Binder substitutions against an Anoxybacillus DUF2624 domain-containing protein

The surface that the binder covers on this DUF2624 domain-containing protein from Anoxybacillus is mostly helical. It brings together the N-terminal segment, a tyrosine-bearing stretch further along the chain and the C-terminal end of the sequence shown, and it mixes aliphatic, aromatic and polar side chains. The binder is a helical minibinder of 93 residues. All structures here are computed, so every effect on binding is a prediction and not a measurement.

Target sequence: MNVYHKIVQHKMKSITAAELMMYAKQYNVSLSSKDAEIIVQMMREKTIDVFNEQARKDWIRELAYRTSPQLAKQANDFIRQFIQ

Starting binder sequence: NHNREGLEGPALAEYERLEFLADQLRSLLDLAKFILSFLDRLIRKIKAGMTGDPEAQAFGGYSDAQLEEYRQAVLANIRRTEAALRATERKLA

This is the structural model for those sequences.
Amino acid sequence: MNVYHKIVQHKMKSITAAELMMYAKQYNVSLSSKDAEIIVQMMREKTIDVFNEQARKDWIRELAYRTSPQLAKQANDFIRQFIQ
Amino acid sequence: NHNREGLEGPALAEYERLEFLADQLRSLLDLAKFILSFLDRLIRKIKAGMTGDPEAQAFGGYSDAQLEEYRQAVLANIRRTEAALRATERKLA
Repeated sequence: MNVYHKIVQHKMKSITAAELMMYAKQYNVSLSSKDAEIIVQMMREKTIDVFNEQARKDWIRELAYRTSPQLAKQANDFIRQFIQ
Repeated sequence: NHNREGLEGPALAEYERLEFLADQLRSLLDLAKFILSFLDRLIRKIKAGMTGDPEAQAFGGYSDAQLEEYRQAVLANIRRTEAALRATERKLA
């Protein structure tokens, strides 16, 4: 794993719901505090390699189940912008 | 943007392509700036001998030279991305 991927994964493990809502606001994504907490909880439940397509798809599918298909689509679009 | 009004067909497609490109460049720039800031902080901690620091420990497998080399690559990428973003924004204006 290169340094870039390791830094991104380190940030994902430490991100707070408040930080996530701040990023969502910056990118004009509507994100409730309830949904932000769900996303953070999912990030804490396991280390996810967002640079692995299958791991990312599985994580997004679980997010859609726990929140909504619309939020999962927004999250997927957001993540894809950062890993391209 | 106001420049979007009245556009049709091929011109609208080109405007939307440029908007998408600009959004992608902004996202990449934000990430690169985050990485640069993290590397700057990490390198400072390592040079200060902060061997008990959790971040310094997590990245202890990388030499100072490796981290500085990567930092320079990220900085070059930021410069190129900023130039590309400015060029794209001029076309949208």

Each mutant is made from, and compared with, the best design so far, called the reference. The first reference is the starting binder, which cannot be placed on the target with confidence.

D30L, when placed in the reference, is predicted to leave binding about where it was. It trades a carboxylate in the binder's first helix for a hydrophobic side chain, but neither version has a reliable pose from which to read contacts. Asp30 stays.

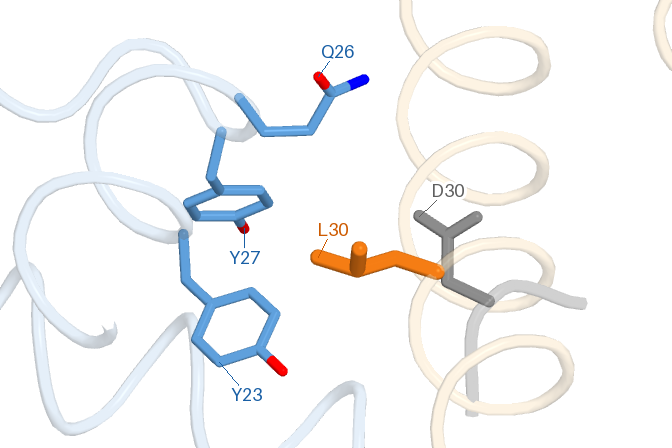
D30L is shown with the old side chain in gray, the new one in orange, and target residues Tyr23, Gln26 and Tyr27 in blue. These views use one predicted model apiece and draw its polar contacts as dashes; a bond that most other predictions lack is treated as absent in the text.

The F38L mutant is thought to be less able to bind the target. Leucine keeps this first-helix position hydrophobic while giving up the aromatic ring. The binder's placement is uncertain both before and after, so contacts cannot explain the loss, and the substitution is dropped.

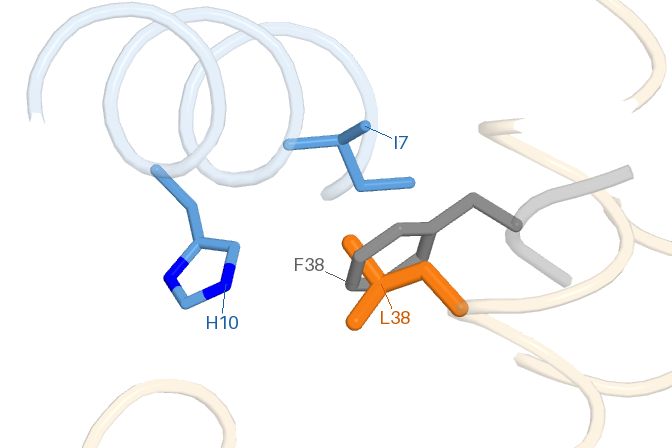
F38L is shown with target residues Ile7 and His10.

Computed against the reference, Y70R is roughly flat for binding. One large side chain in the binder's third helix gives way to another, now flexible and positively charged, and the complex remains poorly defined. The starting binder is still the reference.

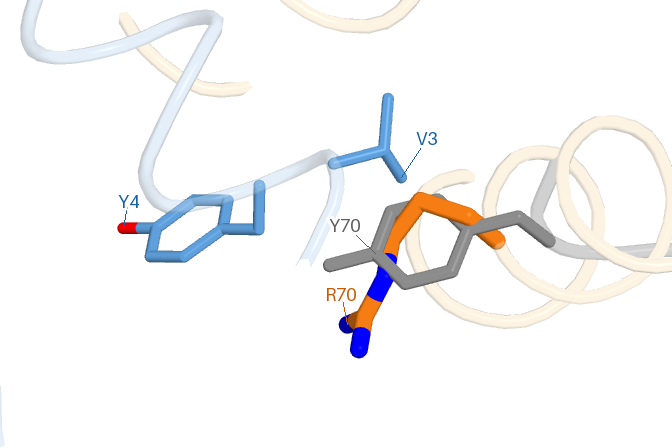
Y70R appears with Val3 and Tyr4 of the target.

The Y70G mutant, modelled in complex with the target, is seemingly a far stronger binder. It now has a defined pose, in which Gly70 just grazes target Val3 and Tyr4. Since neither tyrosine nor arginine gives such a pose, the likely explanation is steric: a large side chain here keeps the third helix from approaching the target. Glycine usually costs some helix stability, but the room it makes appears to matter more. Y70G becomes the reference.

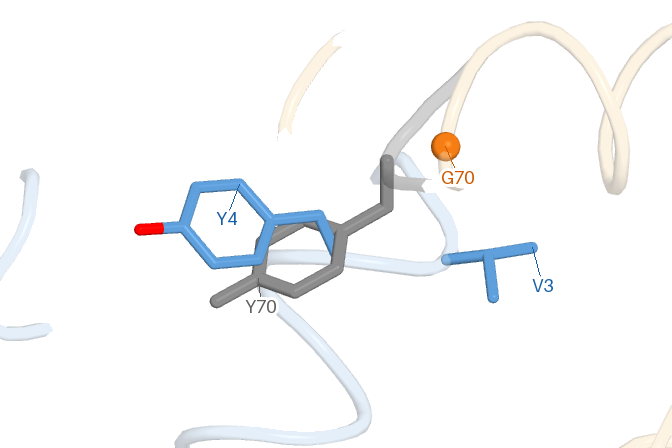
Y70G is shown with target Val3 and Tyr4, the old binder laid onto the new pose.

Placing F59D in the reference shifts predicted binding sharply for the worse. Phe59, in the binder's second helix, rests against target Lys6, Ile7 and His10, whereas the aspartate mutant has no dependable pose at all. A nearby lysine and histidine might seem to invite an acid, but this patch probably needs a broad nonpolar face to cover the isoleucine and the lysine's carbon chain. Phe59 is kept.

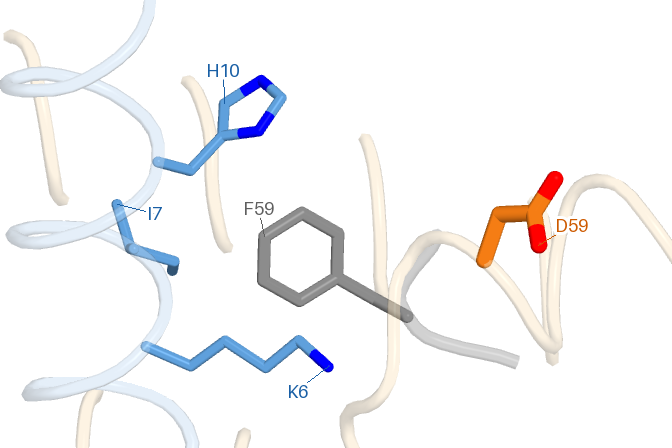
F59D is shown with target Lys6, Ile7 and His10, the mutant laid onto the earlier design's pose.

Y62N is expected to leave the binder about as able to bind as before. Tyr62 lies in a binder loop, hydrogen bonds to the backbone of target Met1 and leans on Asn2, Val3 and Lys6. Asparagine keeps the Val3 contact and forms a hydrogen bond to Lys6, which may make up for the lost ring. The reference retains tyrosine.

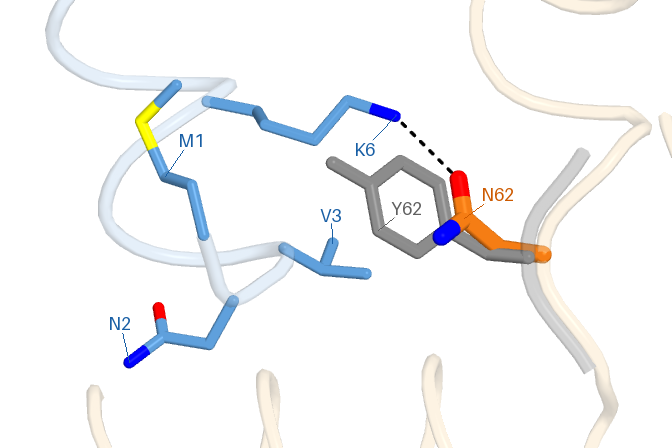
Y62N is drawn with target Met1, Asn2, Val3 and Lys6.

For Y62L, the computed outcome against the reference is negative for binding. Of the tyrosine's target partners, leucine keeps only Val3, and new contacts from binder Leu31 to target Tyr23 and Phe78 do not offset the change. Tyrosine and asparagine both engage target Lys6 while leucine does not, which suggests that this contact matters. Y62L is set aside.

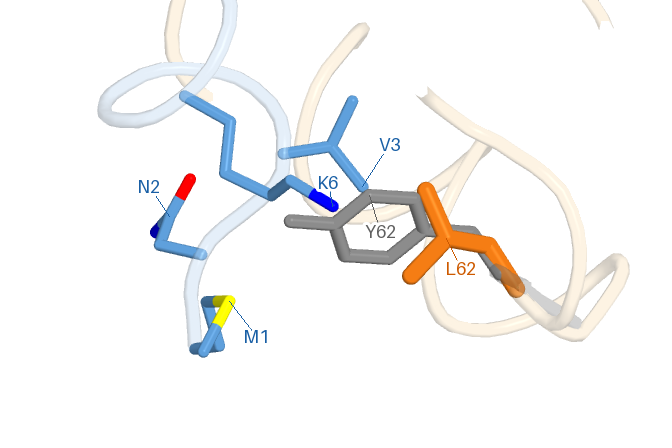
Y62L is drawn with target Met1, Asn2, Val3 and Lys6.

Modelled with the target, the L42I mutant appears to be a stronger binder. Leu42 in the first helix has no consistent contact with the target, and isoleucine only brushes target Ile7. More changes elsewhere: binder Leu31 gains target Tyr23 and Phe78, and binder Ala32 gains Phe82, while binder Ile35 loses Tyr4. The benefit may therefore be indirect, with the beta-branched side chain adjusting how the helix sits. L42I is carried forward, making L42I+Y70G the reference.

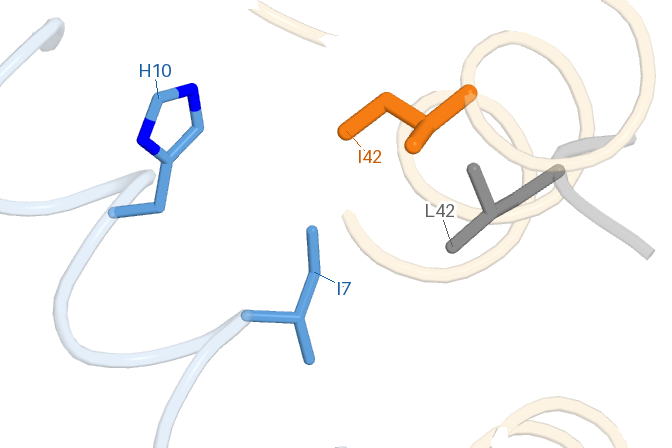
L42I appears with target Ile7 and His10.

S27F, introduced into this reference, gives a large unfavorable shift in predicted binding. Ser27 in the first helix hydrogen bonds to the backbone of target Tyr23 and fits against Gln26 and Tyr27. Phenylalanine touches those residues and Phe78 too, but cannot make the hydrogen bond. The contacts just gained by binder Leu31 and Ala32 disappear, and binder Ile35 returns to target Tyr4, as though the ring pushes the helix out of its better seat. Ser27 stays.

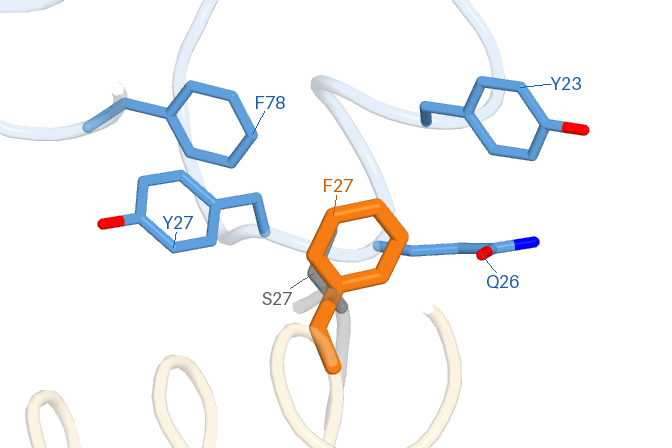
S27F is shown with target Tyr23, Gln26, Tyr27 and Phe78.

The L39M substitution is thought to leave the binder less able to bind. Leu39 in the first helix covers target Val3 and Ile7, while methionine reaches only Ile7. Elsewhere, binder Phe20 gains a backbone hydrogen bond with target Asn28, and binder Asn77 loses its packing against target Phe82. Branched leucine probably fills this aliphatic patch better than a flexible, unbranched chain, and it is retained.

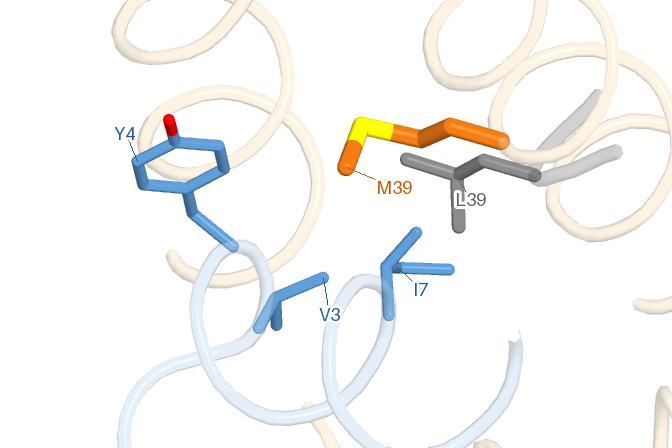
L39M is drawn with Val3, Tyr4 and Ile7 of the target.

Compared with the reference, Y62F computes as essentially flat for binding. Removing the hydroxyl removes the hydrogen bond to the backbone of target Met1, but the ring still lies against Val3 and Lys6. That bond thus seems dispensable, and contact with Lys6 again separates the tolerated residues from leucine. The reference is unchanged.

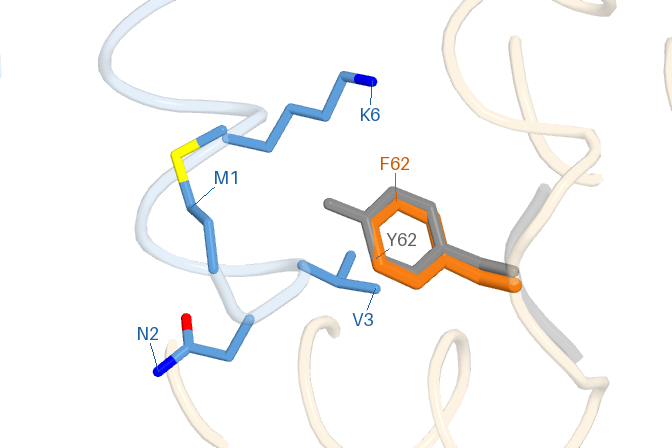
Y62F appears with target Met1, Asn2, Val3 and Lys6.

In the modelled complex, the Q24S mutant looks like a weaker binder. Both glutamine and serine at this first-helix position touch target Tyr27, but with serine the neighboring binder Leu28 loses its contact with that ring. The shorter side chain may cover the tyrosine less well, although the contacts offer only a partial explanation. Gln24 is kept.

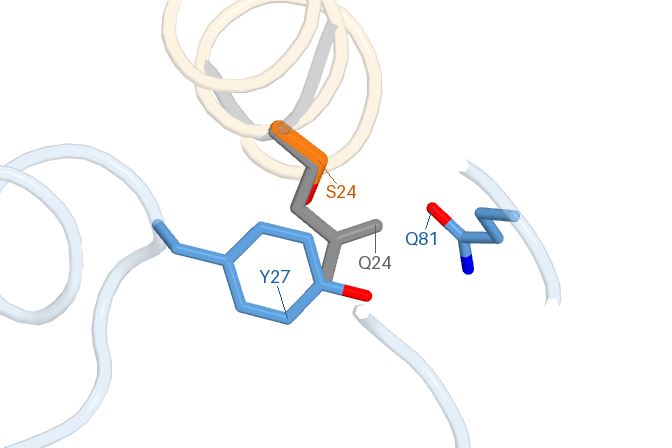
Q24S is shown with target Tyr27 and Gln81.

L67H, when placed in the reference, is predicted to weaken binding greatly. Leu67 in the third helix sits against target Val3, as does the histidine. However, binder Leu39 loses Val3 and binder Asn77 loses its packing on target Phe82, despite a new hydrogen bond from binder Gln24 to the backbone of target Tyr27. A flat, polar imidazole is plausibly a poor fit in the hydrophobic cluster around the valine. Leu67 stays.

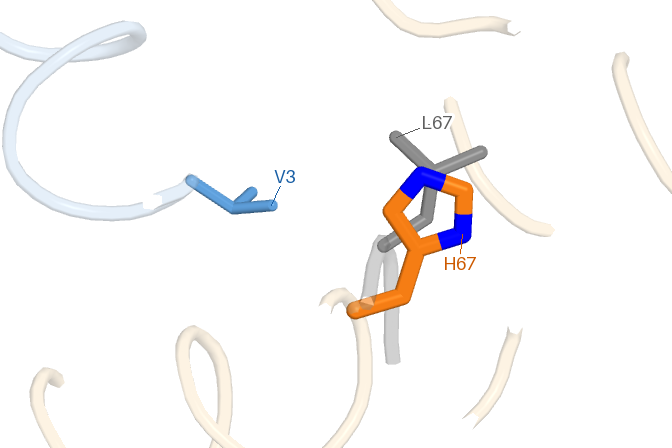
L67H is drawn with target Val3.

The N77W mutant is expected to be far less able to bind the target. Asn77 in the third helix hydrogen bonds to target Tyr4 and to the backbone of Phe82, against which it also packs, so it links the two ends of the target sequence. Tryptophan touches both residues but makes neither bond. Binder Leu28 and Ala32 also lose target Phe82, and binder Leu31 loses Tyr23. Lost polar pairing and added bulk probably both contribute, and Asn77 is retained.

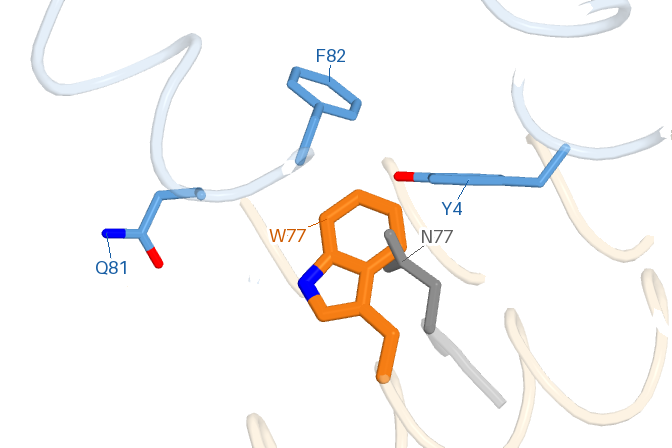
N77W appears with target Tyr4, Gln81 and Phe82.

The computed outcome of F20R against the reference is about neutral for binding. Phe20 in the first helix lies against Asn28 in a target loop, which arginine scarcely reaches. That contact apparently contributes little, as might be expected of a phenyl ring beside a small polar residue. Phe20 remains.

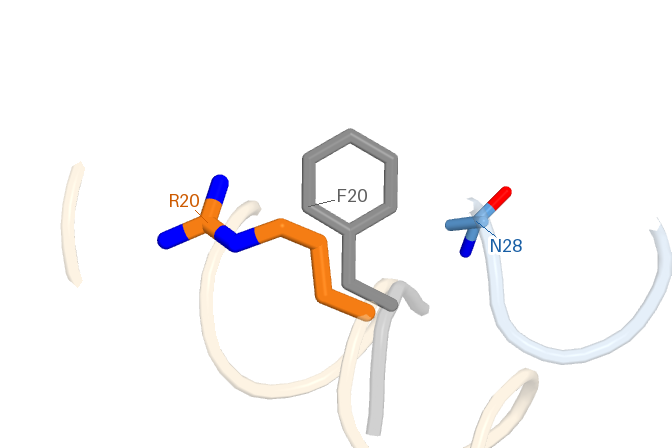
F20R is shown with target Asn28.

The F38D mutant, modelled on the target, is seemingly a stronger binder. Phe38 packs against target Ile7 and His10, whereas aspartate forms a salt bridge with Lys11. Further along the first helix, Phe20 moves from target Asn28 to Tyr27 and Val29, and Asp23 gains target Tyr27, while binder Leu28 loses Tyr27 and binder Ala32 loses Phe82. Charge pairing is a likely source of the gain. The earlier leucine removed the ring without supplying a charge, although it was tried in a binder with no settled pose. F38D is carried forward.

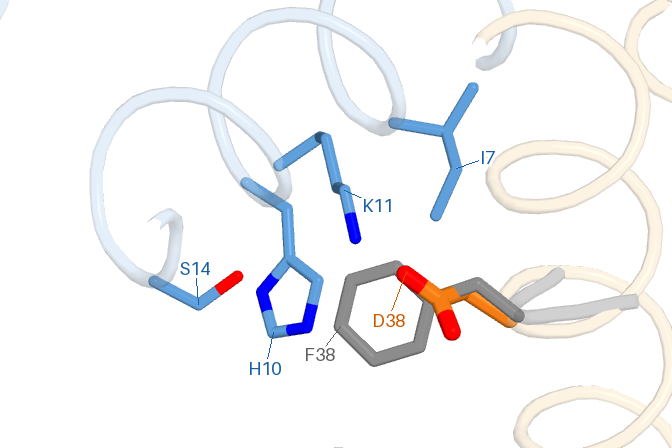
F38D is drawn with target Ile7, His10, Lys11 and Ser14.

The best design overall is F38D+L42I+Y70G. It is predicted to bind far better than the starting binder, and its interface is modelled with confidence.

Final binder sequence: NHNREGLEGPALAEYERLEFLADQLRSLLDLAKFILSDLDRIIRKIKAGMTGDPEAQAFGGYSDAQLEEGRQAVLANIRRTEAALRATERKLA

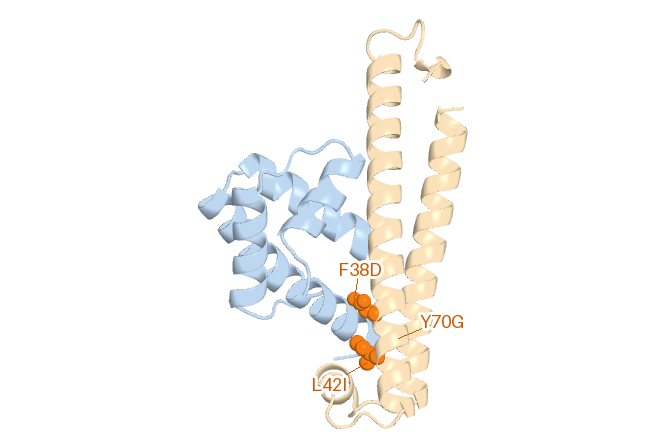
The whole final complex is shown with the target in pale blue, the binder in pale orange, and the side chains that differ from the start as orange spheres.

The predictions favor a binder that covers the target's N-terminal helix with well-fitted nonpolar side chains: Phe59 over target Lys6, Ile7 and His10, Leu39 over Val3 and Ile7, and Leu67 over Val3. They also favor leaving room beside target Val3 and Tyr4, where glycine at binder position 70 does far better than tyrosine; other small residues are untested. Binder position 62 accepts tyrosine, phenylalanine or asparagine, all of which reach target Lys6. An aspartate at position 38 suits target Lys11, and isoleucine is preferred to leucine at position 42, perhaps for its effect on neighboring packing.

Across the rest of the site, the models favor compact hydrogen-bonding residues where the binder meets target backbone, with Ser27 at target Tyr23 and Asn77 at target Phe82, and they prefer glutamine to serine at position 24. Binder Leu28, Leu31, Phe34 and Ile35 cover the aromatic surface of target Tyr23, Phe78 and Phe82, though no mutant tests them directly. The largest predicted losses mark what to avoid: large rings in place of Ser27 or Asn77, and charged or polar groups in place of Phe59 or Leu67.